# Recognizing the helical face of yeast GPG1

A phenylalanine, flanked by a tryptophan and a nearby tyrosine, marks one end of a long helical site on GPG1, a heterotrimeric G protein gamma subunit from Saccharomyces. An 89-residue minibinder lays two helices along this site.

Target sequence: MFYLSDIEEEASAGAEPTYNFWEVLLFSNTQENLVTVVGELHTLTDRVVHYKIEPESREVTATTLPSLLALLLEKRNQARRLYRDVLSMKMSELDWDIDDLFTQLQEELTRTDDTLSMYPRRRFYH

Starting binder sequence: MSEKVIEEMKIVEAVFEERFKELEEDYEESMKKVEEMQERDGGGNEKAKKFYEELMEELRERREANMKNMHERREKILMKVLEEARKRQ

A model of the two together, with the target as the first chain:
């Protein structure tokens, strides 16, 4: 995978970035939001995937899956809003830690969407 | 230490205090939702009740990790503020 920051890094190799106190705070807040959201998606999606794989979980799955899917969908919609917000922040100005976390968010959203697609709306969303 | 550096450090503290509060509120909201799911789905079903208890425990563990990460990031930013102040002297 290729990052927008990798392209910008090459273009600005001869210049040192200037320190901006408010940008440092903004990027810190963005990193914290990404860590939180990635973790939530990871946990909830794993719970859905885990119960599909485990035969002994089928009784629990039938009872809990509709509620769990509703919560996962809610968190996925929140995560998509964060994704759009970070994308609008001009990727070329983000530091490496944010680029990595943003990639993790993309991967978790993909995994979550794949997982949700296994449960057609008619069957599980009431 | 200059007045600018002291002001910047005070701003960092205020920003992180608000962020800690926001994280706690988000955690409490998520926990309340899972508790409601447990109450709705767990009546007469001990396995479903246990499932939600395990989910709540995992959410508590993630909260603890997020709080630790926020403390570490706060420290890194405070160090950055001091480092940049020394460059200006």
């Amino acid at each position: 995978m290729f990052y927008l920051s990798d392209i910008e890094e090459e273009a600005s190799a001869g210049a040192e970035p200037t320190y901006n106190f408010w940008e440092v705070l903004l990027f810190s807040n963005t990193q914290e939001n990404l860590v939180t959201v990635v973790g939530e998606l990871h946990t909830l999606t794993d719970r859905v995937v885990h119960y599909k794989i485990e035969p002994e979980s089928r009784e629990v799955t039938a009872t809990t899956l509709p509620s769990l899917l509703a919560l996962l969908l809610e968190k996925r919609n929140q995560a998509r809003r964060l994704y759009r917000d970070v994308l609008s922040m001009k990727m070329s100005e983000l530091d490496w830690d944010i680029d990595d976390l943003f990639t993790q968010l993309q991967e978790e959203l993909t995994r979550t969407d794949d997982t949700l697609s296994m449960y057609p709306r008619r069957r599980f969303y009431h | 230490m200059s007045e600018k550096v002291i002001e910047e450090m005070k701003i960092v503290e205020a920003v992180f205090e608000e962020r800690f509060k926001e994280l706690e509120e988000d955690y409490e909201e998520s926990m309340k939702k899972v508790e409601e799911m447990q109450e709705r789905d767990g009546g007469g079903n001990e396995k479903a009740k246990k499932f939600y208890e395990e989910l709540m425990e995992e959410l508590r563990e993630r909260r603890e990790a997020n709080m630790k990460n926020m403390h570490e990031r706060r420290e890194k930013i405070l160090m950055k503020v001091l480092e940049e102040a020394r460059k200006r002297q």

Every structure here is predicted, and every verdict on binding is computed from those structures rather than measured. Each mutant is built on and compared with the incumbent, the best design so far.

## 1. K76R

The binder bearing K76R is predicted to engage the target about as tightly as the incumbent does. Neither side chain at this second-helix position makes steady contact, and the charge is conserved. Binder R19 loses its packing and salt bridge with target E32, at no evident cost. The starting design remains the incumbent.

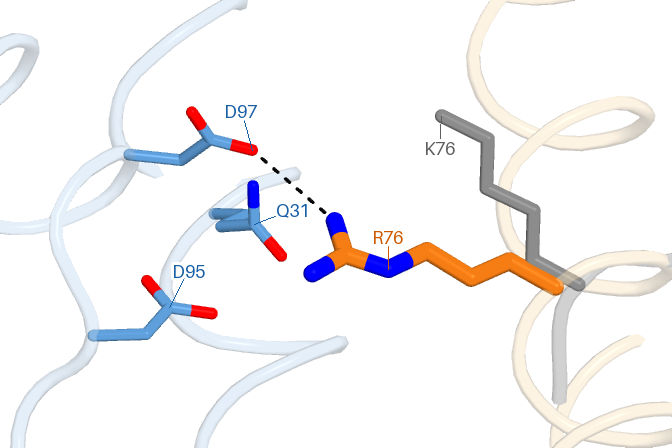
K76R near target Q31, D95 and D97, with the old side chain gray, the new one orange and target residues blue. In every panel, a dashed line is a polar contact in that particular model; some don't hold up in repeat predictions, and the text doesn't count them.

## 2. M37K, Y52H, I77H, K80L

The mutant with M37K, Y52H, I77H and K80L is an about equally effective binder in the model. The pose shifts. Binder K37 trades target L71 for P66, while H52 adds hydrogen bonds to target S67 and the T63 backbone. Binder H77 keeps target L25 but loses V24, and L80 leaves target Y19. Gains and losses apparently cancel, and the incumbent stays.

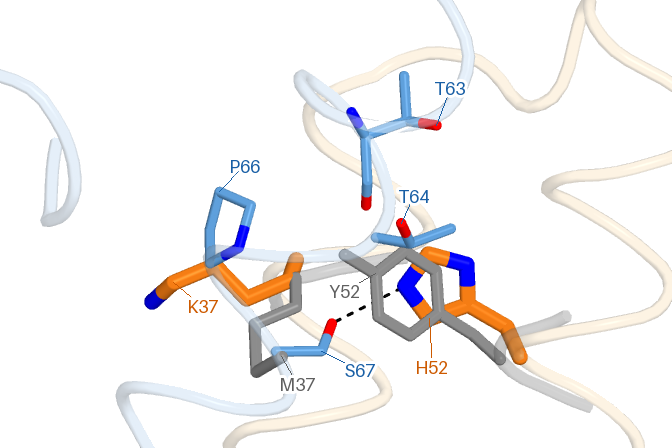
M37K and Y52H beside target T63, T64, P66 and S67, with the old binder laid onto the new pose.

## 3. R19Y, L23N, E58Q, R73A

Think of R19Y, L23N, E58Q and R73A together as a large predicted downgrade. Binder R19 hydrogen-bonds to target N29 and pairs with E32, whereas tyrosine only grazes N29. Binder A73 keeps target E32 but cannot reach S28 or Q31. Binder Q58 hydrogen-bonds to target R47 without the charge pairing, and N23 brushes target T36. Removing both arginines beside an acidic residue may be the costly part.

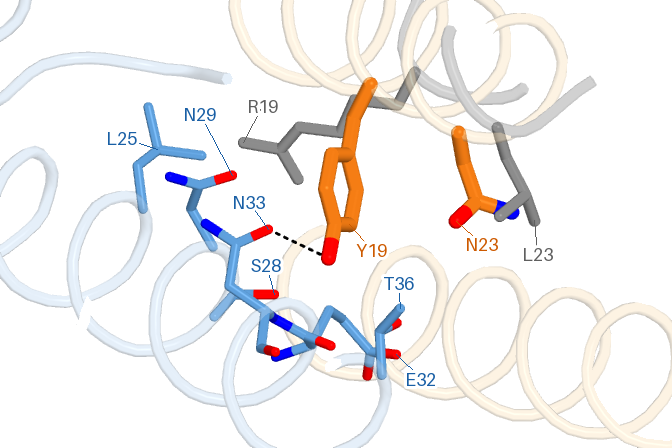
R19Y and L23N beside target L25, S28, N29, E32, N33 and T36.

## 4. E58G

With E58G, binding is expected to decrease relative to the incumbent. The glutamate, in the binder's second helix, hydrogen-bonds to target T43 and forms a salt bridge with target R47. Glycine makes no steady contact. It also favors a flexible backbone, so the penalty may reflect a loosened helix.

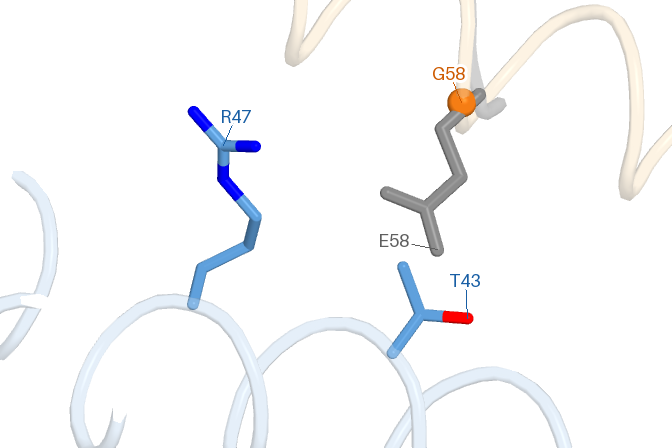
E58G opposite target T43 and R47.

## 5. E8R, F16P, R19Q, E54Y

The binder bearing E8R, F16P, R19Q and E54Y is predicted to engage the target far less tightly, and no reliable pose emerges. The swaps remove the acid and base that pair with target R47 and E32, and alter a neighbor of target F21. Proline in the binder's first helix is another suspect, since it cannot donate a backbone hydrogen bond.

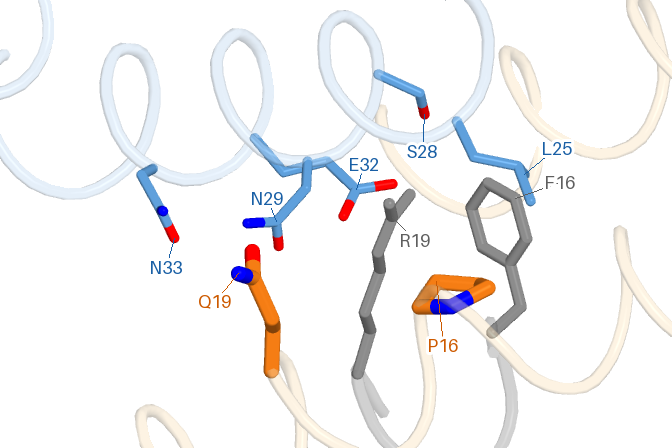
R19Q and F16P laid onto the earlier pose, near target L25, S28, N29, E32 and N33.

## 6. L55Y

As a variant of the incumbent, L55Y is modelled as a roughly equal binder. The leucine rests against target R47, while the tyrosine reaches target T43, L44 and L71. This second-helix position evidently has room for a ring, but the wider contact brings no clear gain, and leucine stays.

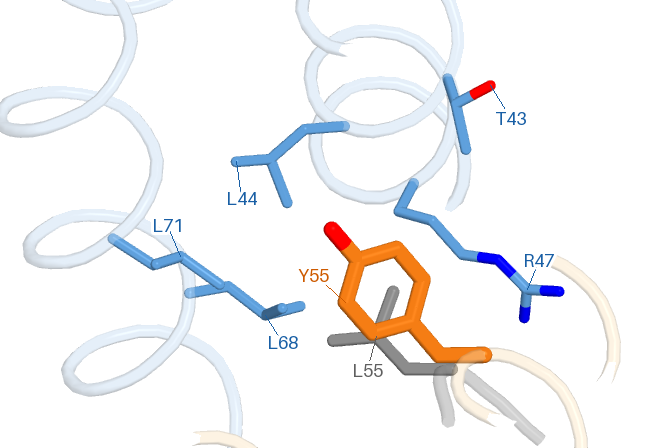
L55Y among target T43, L44, R47, L68 and L71.

## 7. L23E, E54F, R62T, E84K

The set L23E, E54F, R62T and E84K amounts to a severe predicted downgrade. The complex is too uncertain for new contacts to be read. In the incumbent, binder E54 pairs with target R47, R62 hydrogen-bonds to target T43, and E84 rests on target Y19. Phenylalanine cannot replace the charge, and threonine probably lacks arginine's reach.

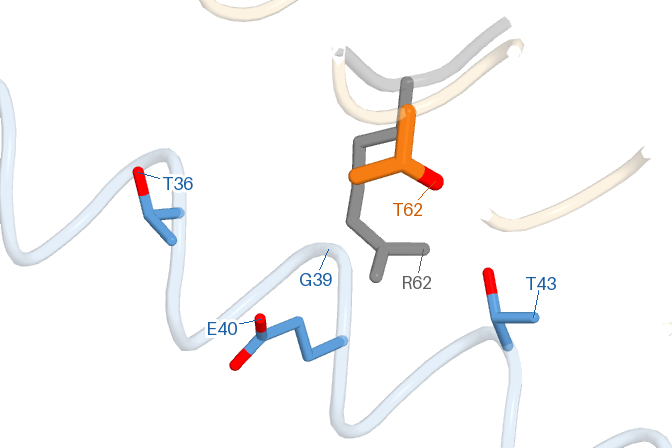
R62T near target T36, G39, E40 and T43.

## 8. F16M, R40Q, F51L, K80E

Once F16M, R40Q, F51L and K80E are made, binding is expected to fall. Binder F51 spreads across target R47, Y51, V60 and T64, but leucine retains only target Y51. Binder Q40 loses the hydrogen bond to target S67, and E80 leaves target Y19, although M16 settles against target S28. The smaller hydrophobic footprint is a plausible cause, though not an isolated one.

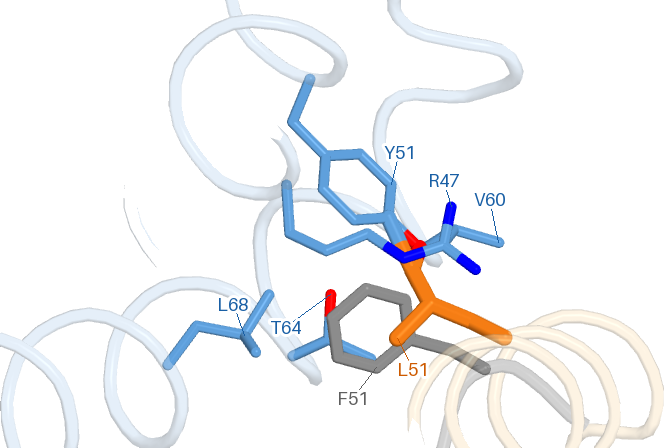
F51L beside target R47, Y51, V60, T64 and L68.

## 9. E8D, R40I, A48E, F51H

The binder bearing E8D, R40I, A48E and F51H is predicted to hold the target much more weakly, with no dependable pose. Binder A48 lies close to target V60, T63 and T64, so glutamate may crowd a charge into the patch where histidine replaces nonpolar F51. Isoleucine cannot hydrogen-bond to target S67, and aspartate shortens the side chain resting on target F21.

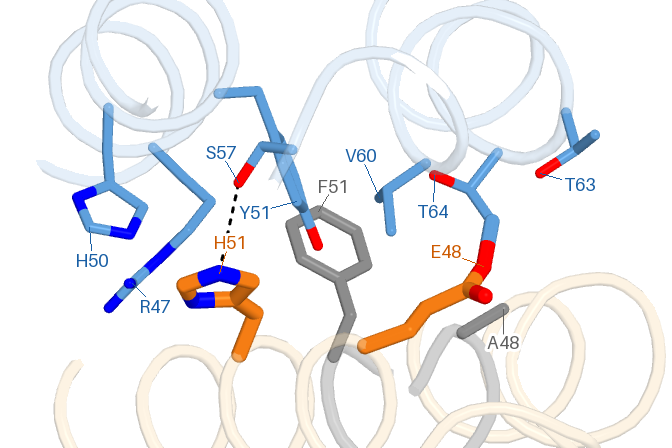
F51H and A48E near target R47, H50, Y51, S57, V60, T63 and T64.

## 10. E8W, S30Y, E54W, R73Y

The mutant combining E8W, S30Y, E54W and R73Y is a far weaker binder in the model, and its placement is unresolved. Bulky rings replace polar side chains on both helices, including binder S30, which hydrogen-bonds to target K75, and E54, the partner of target R47. Crowding or lost polar pairing could be responsible.

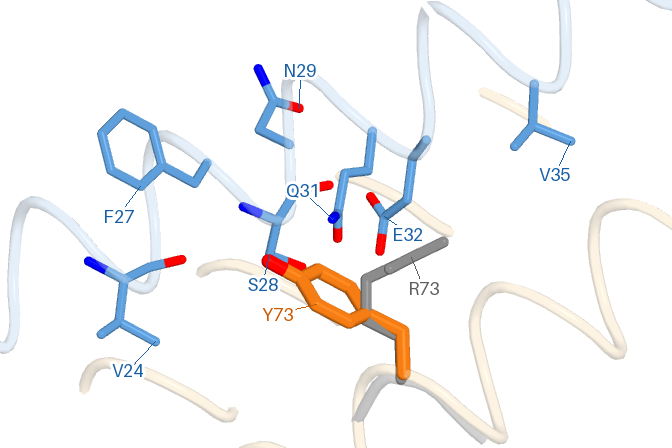
R73Y laid onto the earlier pose, near target V24, F27, S28, N29, Q31, E32 and V35.

## 11. E8W, S30R, K47V, E58T

Think of E8W, S30R, K47V and E58T as a large computed setback, again without a trustworthy pose. Binder R30 would put a positive charge near target K75, and tryptophan may not fit against target F21. Valine and threonine, branched residues that suit helices poorly, replace side chains touching target V60 and R47, respectively.

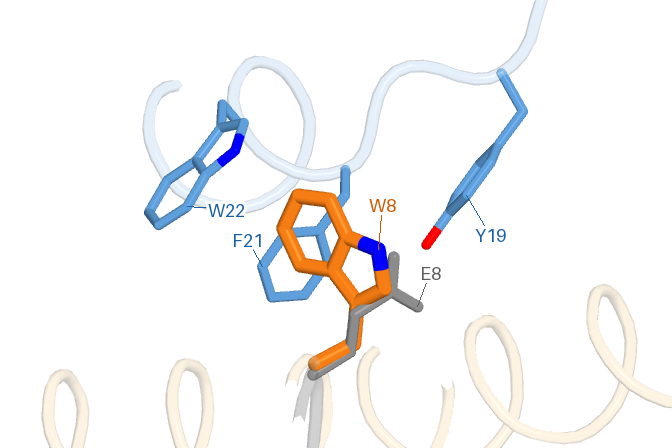
E8W laid onto the earlier pose, beside target Y19, F21 and W22.

## 12. V15I, M37T, N45L, R62L

With V15I, M37T, N45L and R62L, binding is expected to drop steeply, and the model finds no convincing pose. Binder V15 and loop residue N45 only skim the target in the incumbent. The clearer liabilities are threonine shortening the side chain that covers target S67 and L71, and leucine removing the hydrogen bond to target T43.

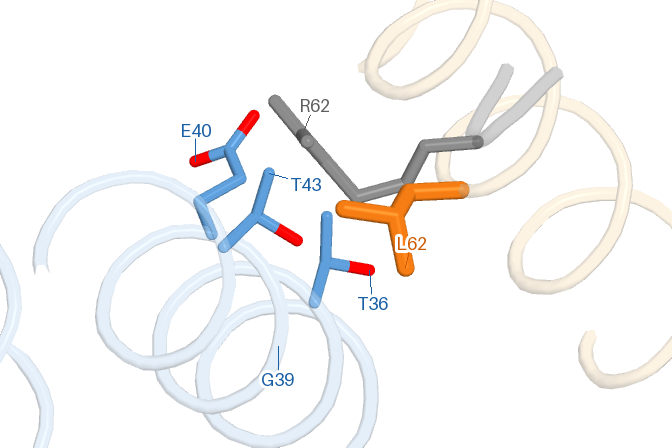
R62L near target T36, G39, E40 and T43.

## 13. E58S

The binder bearing E58S is predicted to engage the target more tightly than the incumbent does. Serine only grazes target T43 and R47, giving up the hydrogen bond and salt bridge. Elsewhere, binder V15, L55 and N66 gain packing on target L25, L68 and T36, respectively, while R19 loses some packing and D41 its hydrogen bond to target S67.

The lost salt bridge alone therefore cannot explain the glycine result. Perhaps a small side chain lets the helix settle, while glycine leaves it too flexible. E58S becomes the incumbent.

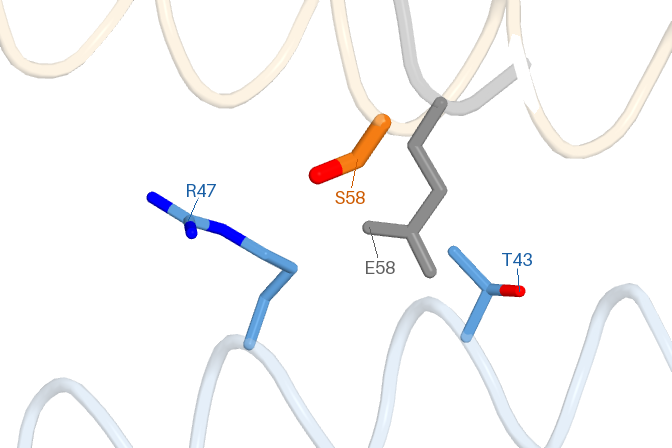
E58S opposite target T43 and R47.

## 14. F16H, R40L, D41L, I77H

As a variant of the new incumbent, the mutant with F16H, R40L, D41L and I77H is a much weaker predicted binder. The pose shifts, and neither leucine makes steady contact. Binder H77 leaves target V24, L25 and S28 for E10, while H16 meets target A11. I77H also appears in the neutral second mutant, so it need not be the cause.

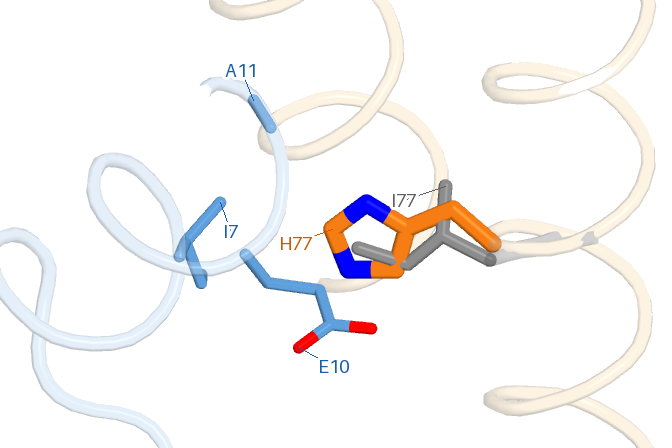
I77H near target I7, E10 and A11, with the old binder laid onto the new pose.

## 15. K80F

K80F counts as a large downgrade to predicted binding. The lysine only brushes target V24, whereas phenylalanine packs against target Y19 and V24. Elsewhere, however, binder R19 loses its salt bridge to target E32, L55 leaves target L68, and N69 leaves target V35. The ring may gain local contact by disturbing the overall fit, though the contacts hardly explain so large a penalty.

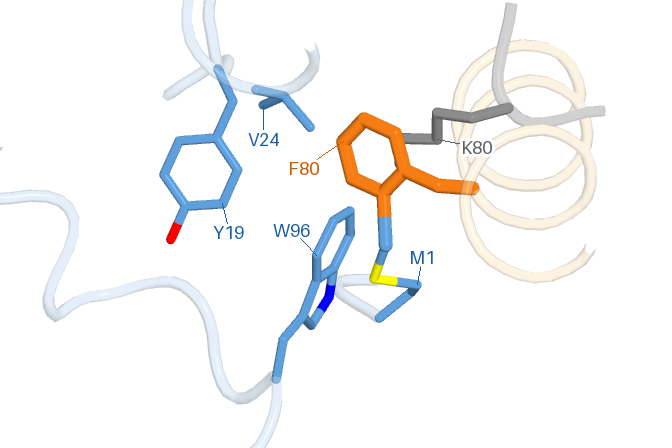
K80F among target M1, Y19, V24 and W96.

## 16. E8A, F16Y, N45M, K87R

Once E8A, F16Y, N45M and K87R are introduced, binding is expected to decrease sharply. Binder A8 still touches target F21, Y16 hydrogen-bonds to target S28, and M45 packs on target E59, V60 and T63. But the pose shifts, and the salt bridges from binder positions 87 and 19 to target E16 and E32 disappear, as does binder L55's contact with target L68. These losses may outweigh the gains.

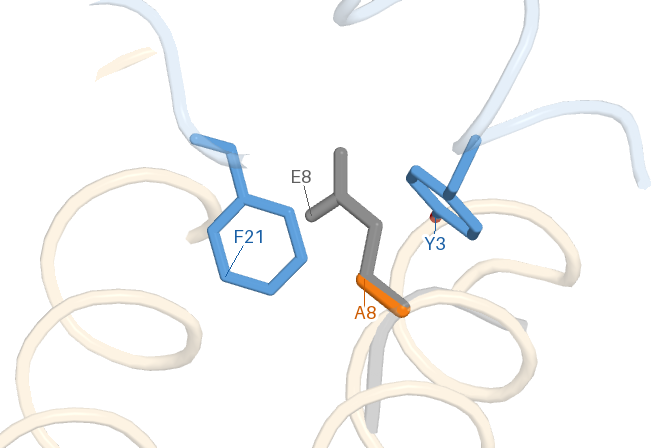
E8A beside target Y3 and F21, with the old binder laid onto the new pose.

## 17. R19N, Y52F, R62Q, E84Q

The binder bearing R19N, Y52F, R62Q and E84Q is predicted to engage the target less tightly, and it docks differently. Binder position 62 moves from target G39, E40 and T43 to A70 and E74. Binder N19 and F52 leave target E32 and T64, and Q84 meets target F21 instead of Y19. The lost arginines may have helped to align the helices.

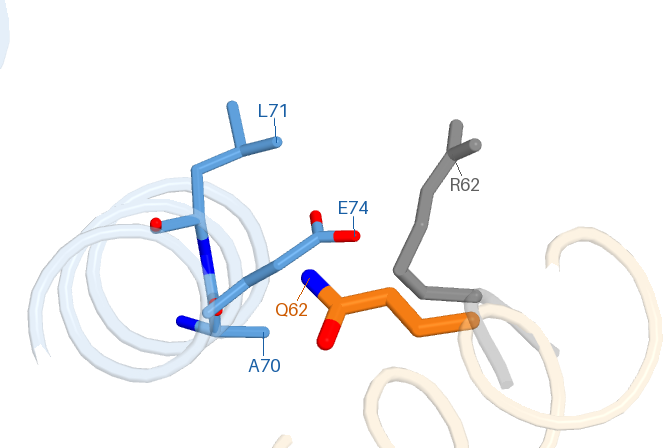
R62Q near target A70, L71 and E74, with the old binder laid onto the new pose.

## 18. M37Y, M70I, K76R, I77V

The mutant carrying M37Y, M70I, K76R and I77V is a stronger binder in the model. Binder Y37 covers target S67 and L71, where the incumbent's methionine reaches only S67. Binder I70 keeps packing on target E32, R76 makes no steady contact, and V77 only skims target V24, L25 and S28. Elsewhere, binder R19 packs on target E32, N69 hydrogen-bonds to that residue's backbone, and K80 regains target Y19.

The broad tyrosine and smaller valine may improve the fit, but no swap can be credited alone. All four are carried into the new incumbent.

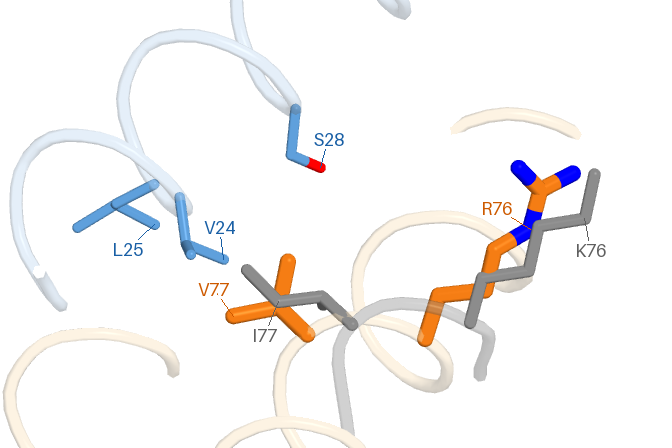
I77V and K76R near target V24, L25 and S28.

## 19. R73Y

Think of R73Y as a roughly neutral swap for predicted binding. Arginine hydrogen-bonds to target Q31 and packs on E32, while tyrosine trades that bond for packing across target S28, Q31, E32 and V35. Binder N69 gains a hydrogen bond to target T36 as N66 loses its packing there. Either side chain seems able to cover this surface, and arginine stays.

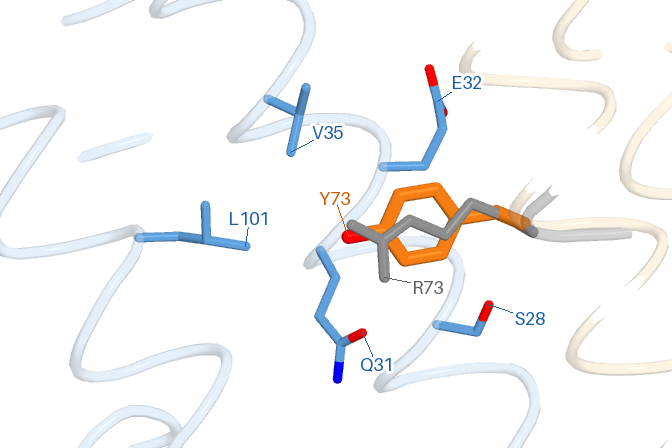
R73Y beside target S28, Q31, E32, V35 and L101.

## What GPG1 asks of a binder

The best design is mutant 18, which carries M37Y, E58S, M70I, K76R and I77V. It is predicted to bind far better than the starting design, with a confidently modelled interface.

Final binder sequence: MSEKVIEEMKIVEAVFEERFKELEEDYEESMKKVEEYQERDGGGNEKAKKFYEELMESLRERREANMKNIHERRERVLMKVLEEARKRQ

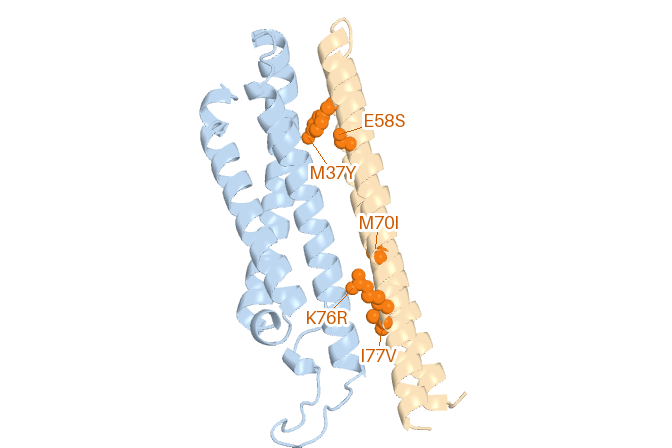
The final complex, with the target pale blue, the binder pale orange and side chains that differ from the start as orange spheres.

The predictions favor nonpolar cover at both ends of the site. Binder I11, V12 and V81 gather around target F21, with V15 on target L25. At the other end, binder Y37, F51, Y52 and L55 provide rings and aliphatic bulk against target Y51, T64, S67, L68 and L71.

Between these patches, the favored designs keep long, charged side chains: binder R19 for target E32, K33 for target E74, E54 for target R47, and R62 reaching target T43. Evidence for these roles comes from contacts and combined swaps, so it remains tentative. Single swaps speak more clearly: binder position 58 prefers serine to glutamate, while positions 55 and 73 accept tyrosine without benefit.

The predictions argue against glycine at binder position 58 and phenylalanine at 80. Less directly, they discourage helix-breaking proline, a smaller or polar residue at 51, and removing several polar anchors at once. On this long site, a new contact appears worthwhile only if the rest of the binder stays seated.